The target is a putative zinc ribbon domain-containing protein.

Target sequence: MDNTQMKFCQSCAMPLESEELQGTNADGSRNGDYCHYCFVNGNFAKEETMEEMIESCVPFVSKGNPWPDEETARKSMLELFPQLKRWKK

Starting minibinder: GPPEEFSRPMTKRQARRMIRMIRRSNLSEKEKKELIDLVRNGGYSYWQAALEYLLKIKKRKNQ

Modelled complex:
């Protein structure tokens, strides 16, 4: 891990700094693309659209600088999340 | 969706790792200073700091 760039969950952007944060495949091995909240036993924990995921994330964004309100946070995530593997077409 | 831990403040170790990543990135020196100051002083969760970093990286790509 010491020589690798920090990776981010390809579903919700959570940093994957340790093996404990990584999701799990069906055989129990770690999946380095997703966090353990999003990807469990080879499946996404929730069946949801990208927009539903973003709406669930909005309340957890700090209202301080530079995220002054939920609308700004929502717009920013709508710009970012389409690049993540889970949400790409 | 993100669990309640997404609002937990960064530990010192997490902040150091985030700062290391920011310093090694292709962001401008101005952008690096802004992010590092926010990480040190802003009370950001680990998740929110990551969002800020990724948005700045995307912004450079789209300019």
């Amino acid at each position: 891990m010491d020589n690798t760039q920090m990776k981010f969950c390809q579903s919700c952007a959570m940093p994957l700094e340790s093996e404990e944060l990584q999701g799990t495949n069906a055989d129990g091995s770690r999946n380095g693309d997703y966090c353990h909240y999003c990807f469990v036993n080879g499946n996404f924990a929730k069946e949801e659209t990208m927009e539903e995921m973003i709406e669930s994330c909005v309340p957890f964004v700090s209202k301080g600088n530079p995220w002054p309100d939920e609308e700004t946070a929502r717009k920013s995530m709508l710009e970012l999340f389409p690049q993540l593997k889970r949400w790409k077409k | 969706g993100p669990p309640e831990e997404f609002s937990r403040p960064m530990t010192k170790r997490q902040a150091r790792r985030m700062i290391r990543m920011i310093r090694r990135s292709n962001l401008s020196e101005k952008e690096k200073k802004e992010l590092i100051d926010l990480v040190r002083n802003g009370g950001y969760s680990y998740w929110q700091a990551a969002l800020e970093y990724l948005l700045k990286i995307k912004k450079r790509k789209n300019q």

All structures and outcomes here are predicted rather than measured, and real binding may differ.

The first mutant combines Tyr46Met, Trp47Leu and Leu55Gln. In the starting binder, the initial reference, Tyr46 hydrogen-bonds to target Glu17, Trp47 bonds to the target's Cys12 backbone amid hydrophobic residues, and Leu55 touches target Trp67 and Ser76. The modelled interface deteriorates. Both hydrogen bonds vanish and Gln55 moves to target Leu80, suggesting that smaller aliphatic groups cannot supply the rings' combination of packing and bonding.

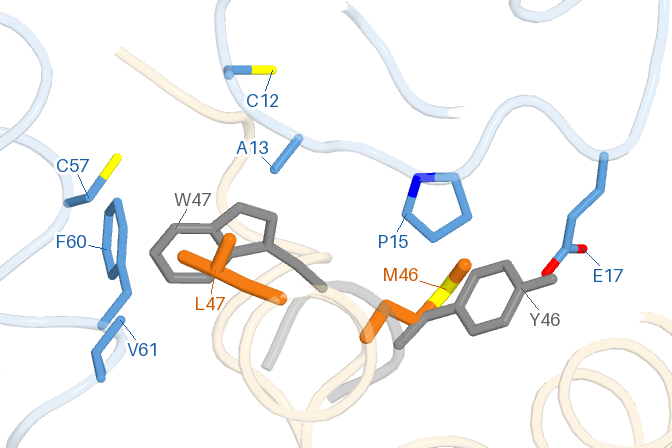
Trp47Leu and Tyr46Met near target Cys12, Glu17 and Phe60, with old side chains gray, new ones orange and target residues blue. Throughout, dashed lines are the polar contacts of just the one model drawn; the text follows the consensus of the predictions, so the two can differ.

Leu38Trp, Tyr46Ile and Gln48Val replace a leucine grazing target Pro66, the tyrosine bonded to target Glu17, and a glutamine bonded to the target's Ser62 backbone. The modelled interface is essentially unchanged, and the reference stays. The new residues touch target Pro66, Pro15 and Asn65, respectively, and this packing may offset the lost bonds.

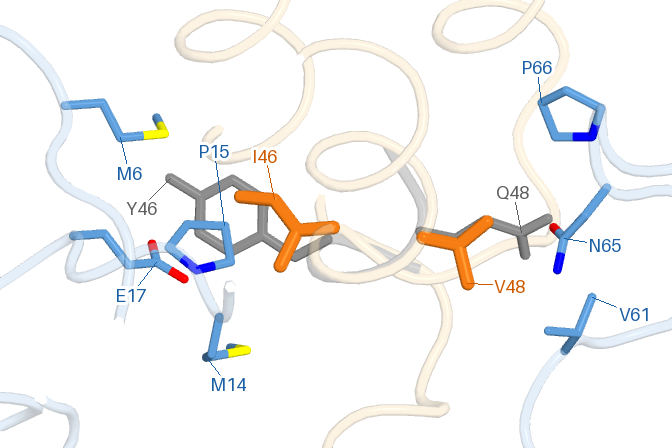
Tyr46Ile and Gln48Val near target Pro15, Glu17 and Asn65.

Pro3Tyr alters a contact with target Tyr37, while Tyr46Gln removes the ring lying against target Met6, Pro15 and Glu17. The modelled interface improves, making this mutant the reference. Tyr3 covers target Ser56, Cys57 and Phe60, binder Pro2 shifts to Tyr37, and Gln46 keeps only Pro15. The new aromatic packing plausibly outweighs the losses at position 46.

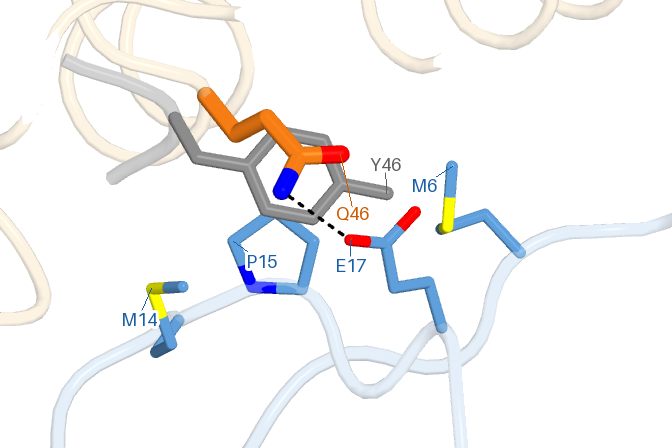
Tyr46Gln near target Met6, Pro15 and Glu17.

Tyr44Ile changes a loop residue resting on target Asn65 and Pro66, and Leu51Lys a helix residue touching target Val61 and Met77. The modelled interface deteriorates sharply. The binder can no longer be placed reliably, so its contacts are unknown, but burying a charge among hydrophobic side chains is a likely cause.

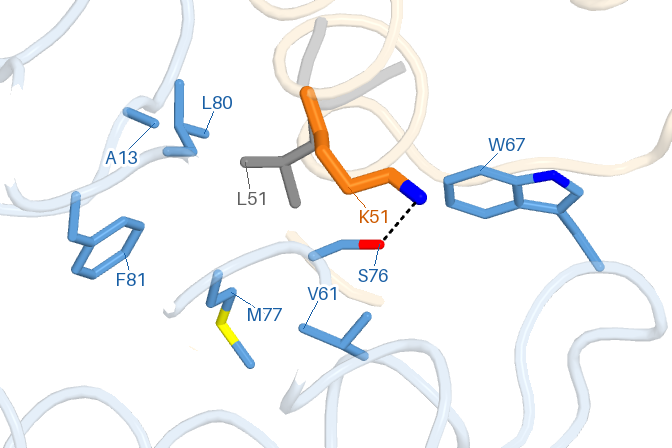
Leu51Lys with target Val61, Trp67 and Met77.

In the mutant with Gln46Asn and Leu51Phe, the outgoing glutamine touches target Pro15, and the leucine target Val61 and Met77. The modelled interface holds steady, and neither substitution is kept. Asn46 hydrogen-bonds to target Glu17, while Phe51 reaches target Trp67, Leu80 and Phe81. This pocket apparently accepts a larger nonpolar group, though added contacts need not bring a gain.

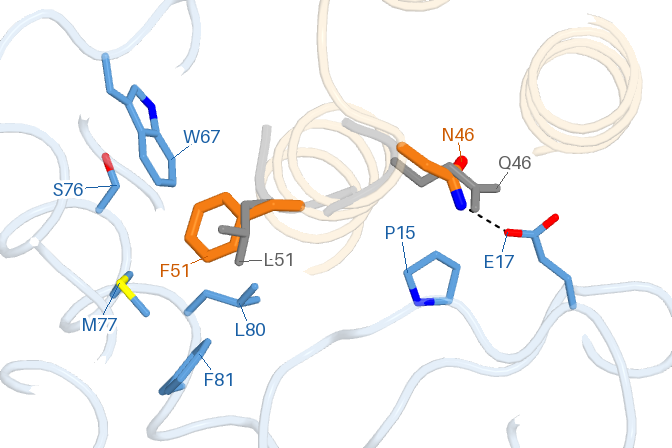
Leu51Phe and Gln46Asn near target Glu17, Trp67 and Phe81.

Next come Tyr44Asn, Lys58Leu and Lys59Arg. Tyr44 lies on target Asn65 and Pro66, Lys58 meets target Glu79 and Gln83, and Lys59 has no stable partner. Together they improve the modelled interface and enter the reference. Asn44 only brushes Asn65, but Leu58 adds target Leu80 and Arg59 forms a salt bridge with Glu79. Nonpolar packing beside a charge pair probably suits this target helix.

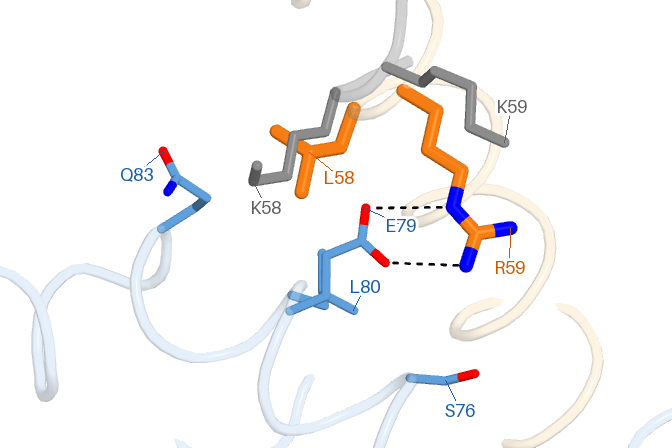
Lys58Leu and Lys59Arg near target Glu79, Leu80 and Gln83.

Ala50Ile enlarges a residue facing target Phe8 and Pro15, and Leu51Ile reshapes one touching target Ala13, Val61 and Trp67. A large deterioration of the modelled interface follows. Ile50 keeps its partners, whereas Ile51 turns toward target Ser76, Met77 and Leu80. Adjacent side chains that branch close to the backbone may fit poorly in this snug stretch of helix.

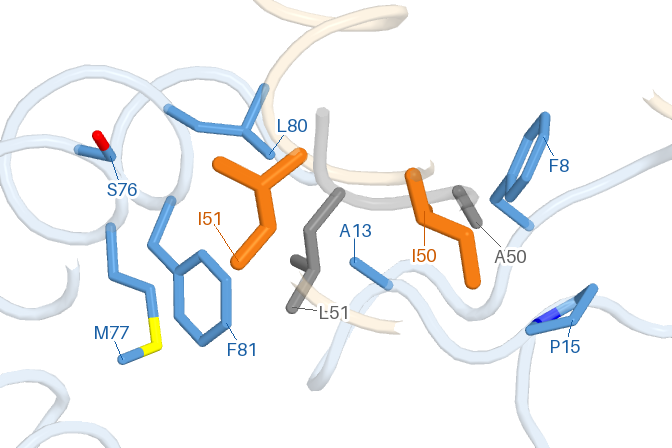
Leu51Ile and Ala50Ile near target Phe8, Pro15 and Met77.

Gln46Tyr restores the original residue where glutamine now contacts target Pro15 and Glu17, and Ala49Leu changes a position without lasting target contact. The modelled interface improves, and both are carried forward. Tyr46 retains the Glu17 hydrogen bond and adds target Met6, while binder Arg17 gains a salt bridge to Glu17. The ring's broader reach is a likely reason, although Leu49, still off the interface, could help by stabilizing its helix.

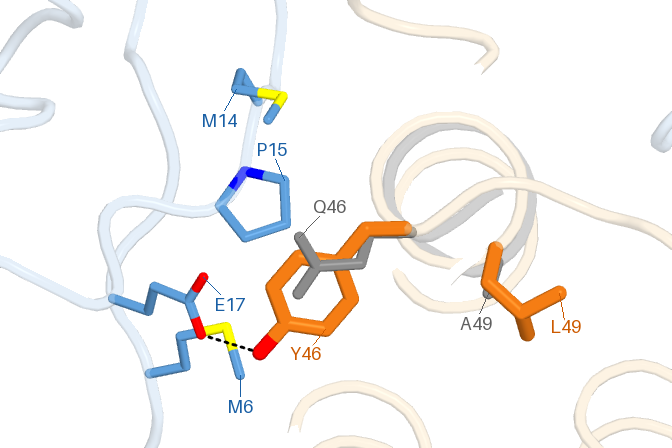
Gln46Tyr and Ala49Leu with target Met6, Pro15 and Glu17.

Glu52Asp shortens a side chain bonded to target Trp67, and Leu58Lys replaces the leucine against target Glu79, Leu80 and Gln83. Here the modelled interface deteriorates. Asp52 preserves the bond, but Lys58 loses Leu80, consistent with a preference for nonpolar packing there.

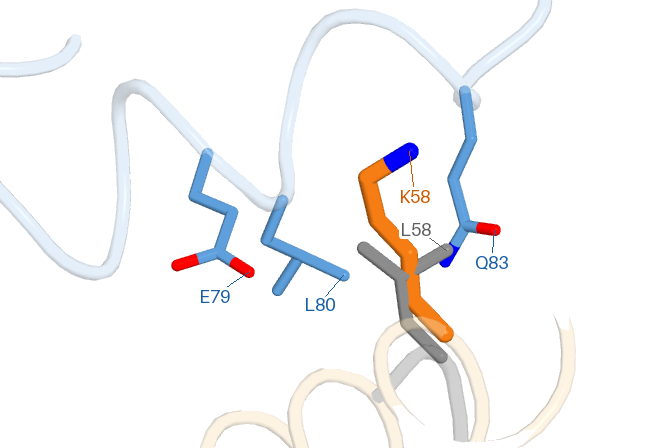
Leu58Lys near target Glu79, Leu80 and Gln83.

Tyr46Gly removes the side chain spanning target Met6, Pro15 and Glu17, while Gln48Phe replaces one now bonded to the target backbone at Phe60 and Asn65. The modelled interface deteriorates greatly. Gly46 scarcely reaches Pro15, and Phe48 leans on target Trp67. Losing hydrogen bonds at both sites, along with the tyrosine's packing, probably contributes.

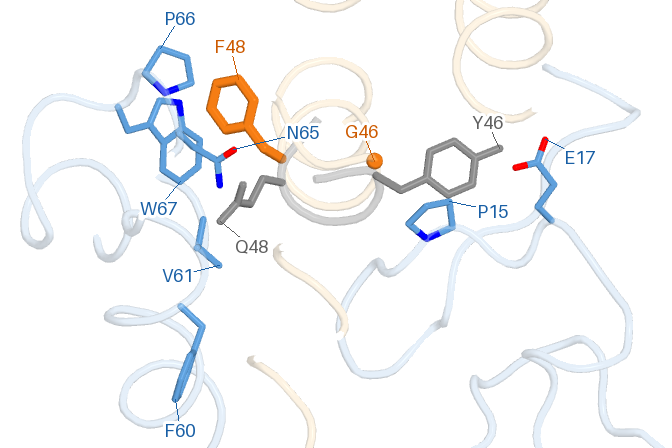
Gln48Phe and Tyr46Gly near target Pro15, Asn65 and Trp67.

Tyr46Lys and Gln48Phe alter those same contacts, joined by Arg59Ser at the salt bridge to target Glu79. The result is a severe deterioration of the modelled interface. Lys46 pairs with target Glu17, but Ser59 loses contact and the binder shifts, with Phe48 against target Val61, Trp67 and Pro68. Phenylalanine at 48 is a shared suspect in these two mutants, though neither isolates it.

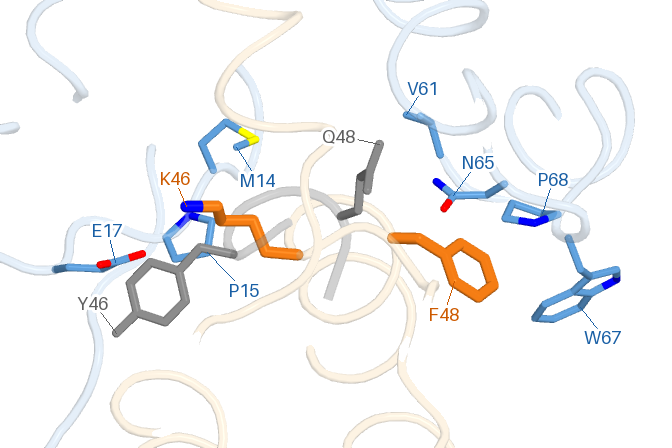
Gln48Phe and Tyr46Lys near target Glu17, Trp67 and Pro68.

Another mutant carries Glu4Val, Phe6Ile and Trp47Val. Glu4 touches target Phe60, Phe6 covers target Cys12, Met14 and Tyr37, and Trp47 bonds to the Cys12 backbone. The modelled interface deteriorates markedly. Val4 and Ile6 disengage, and Val47 retains only Met14, so the shorter side chains seem unable to fill the space the rings occupied.

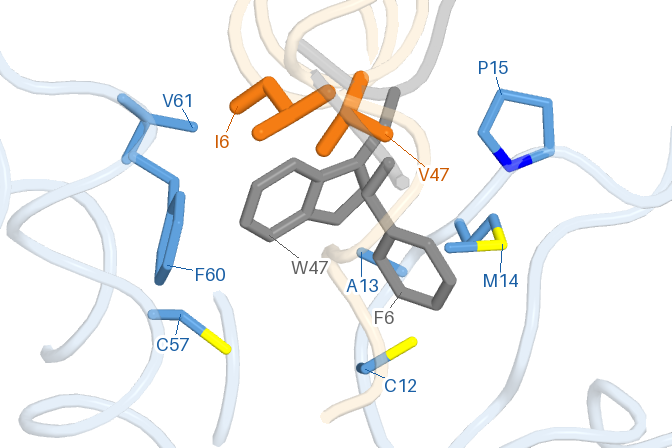
Trp47Val and Phe6Ile near target Cys12, Met14 and Phe60.

Met21His and Leu51Tyr change a methionine on target Met6 and Phe8 and a leucine among target Trp67, Met77 and Phe81. With this pair, the modelled interface deteriorates steeply. His21 loses Phe8, while Tyr51 gains contacts, including a hydrogen bond to the target's Cys12 backbone. Since phenylalanine appears tolerated at 51, the cost may lie in burying the hydroxyl or in poorer packing at 21.

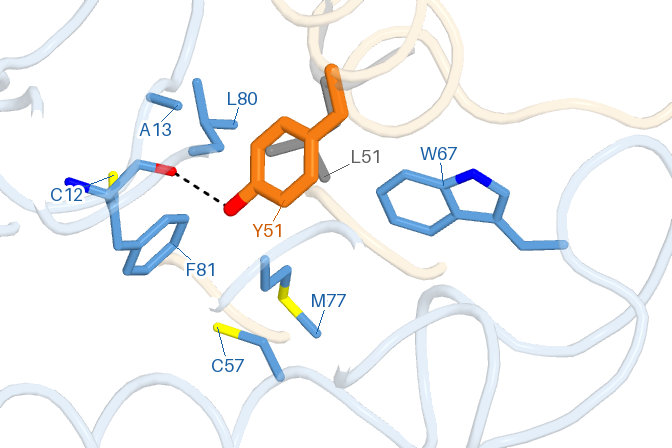
Leu51Tyr near target Cys12, Trp67 and Phe81.

Leu55Gln and Leu58Pro replace leucines that together cover target Trp67, Ser76, Glu79, Leu80 and Gln83. The modelled interface suffers a large deterioration. Gln55 hydrogen-bonds to Ser76 but leaves Trp67, and Pro58 makes no stable contact. Nonpolar coverage shrinks, and proline probably distorts the binder's helix.

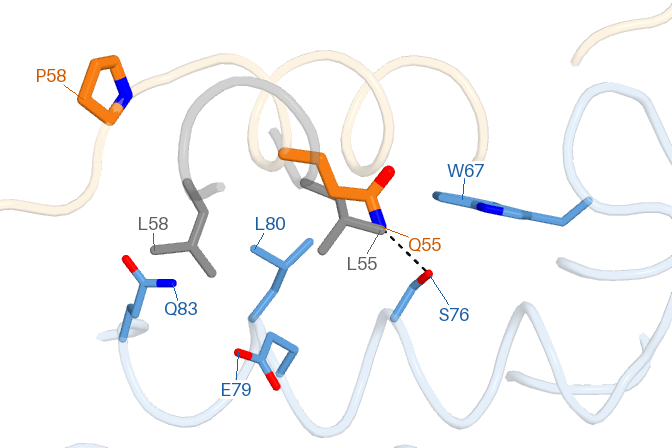
Leu55Gln and Leu58Pro near target Trp67, Ser76 and Leu80.

Tyr3Phe removes the hydroxyl from the ring on target Ser56, Cys57 and Phe60, and Met21Trp enlarges the residue on target Met6 and Phe8. The modelled interface deteriorates strongly. Both positions keep their partners and Phe3 adds target Met53, so local contacts do not explain the result. Elsewhere, the binder loses hydrogen bonds to target Asn65.

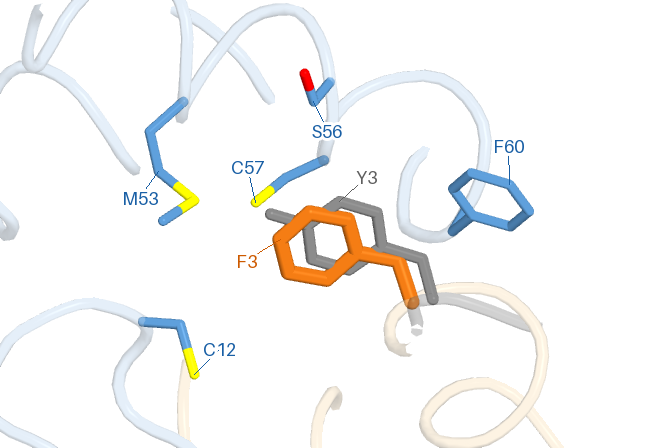
Tyr3Phe near target Met53, Ser56, Cys57 and Phe60.

Phe6Trp, Asn44Glu and Leu54Phe involve the ring on target Cys12, Met14 and Tyr37, an asparagine now bonded to target Asn65, and a leucine on target Phe8 and Leu80. The modelled interface deteriorates by a wide margin. Trp6 trades Cys12 for target Leu21 and Cys35, Glu44 loses the bond, and Phe54 keeps its partners. The extra bulk may unsettle neighboring contacts, as binder Trp47 and Gln48 both lose interactions with target Phe60.

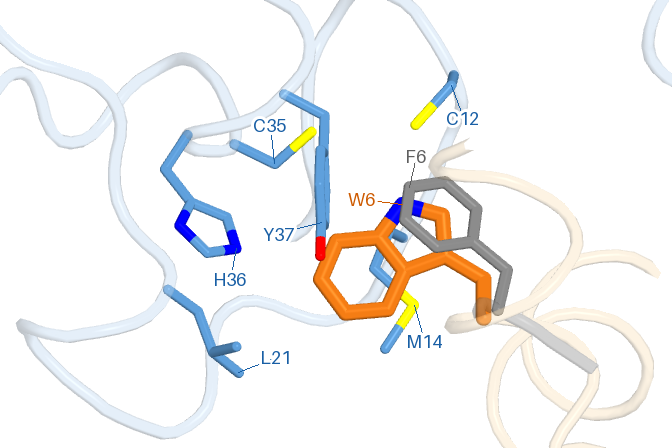
Phe6Trp near target Met14, Leu21, Cys35 and Tyr37.

The best design carries Pro3Tyr, Tyr44Asn, Ala49Leu, Lys58Leu and Lys59Arg, and its modelled interface is greatly improved over the start.

Final sequence: GPYEEFSRPMTKRQARRMIRMIRRSNLSEKEKKELIDLVRNGGNSYWQLALEYLLKILRRKNQ

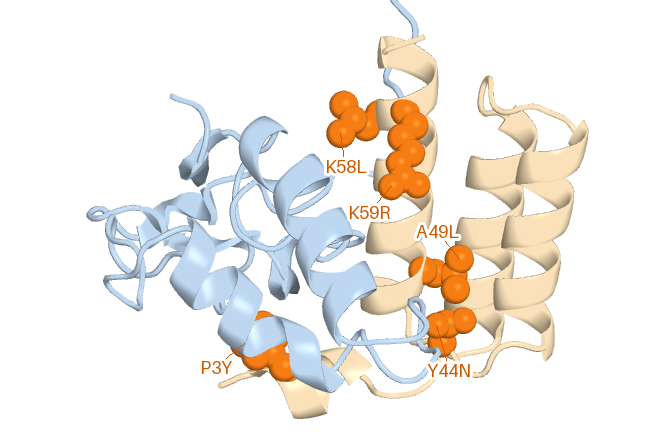
The final complex, with the target pale blue, the binder pale orange and substituted side chains as orange spheres.

The predictions favor a binder that covers this target's hydrophobic patches with closely fitted side chains, although grouped substitutions make each individual preference an inference. Aromatic residues carry much of the interface: Tyr3 on target Phe60, Phe6 on target Met14 and Tyr37, Trp47 bonded to target Cys12, and, at a more tolerant position, Tyr46 bonded to target Glu17. Binder Met21, a small Ala50 and leucines at 51, 54, 55 and 58 extend the nonpolar surface. Around it, the amides of Asn44 and Gln48 engage the target's Asn65 loop, and Arg59 pairs with target Glu79.

The predictions disfavor mutants that shrink Trp47 or Phe6, put charge or a hydroxyl at 51, place isoleucines at 50 and 51, or introduce phenylalanine at 48, glutamine at 55 or proline at 58. Mutants with bulkier residues at 6, 21 or 54 also fare poorly, suggesting that fit matters more than added contact.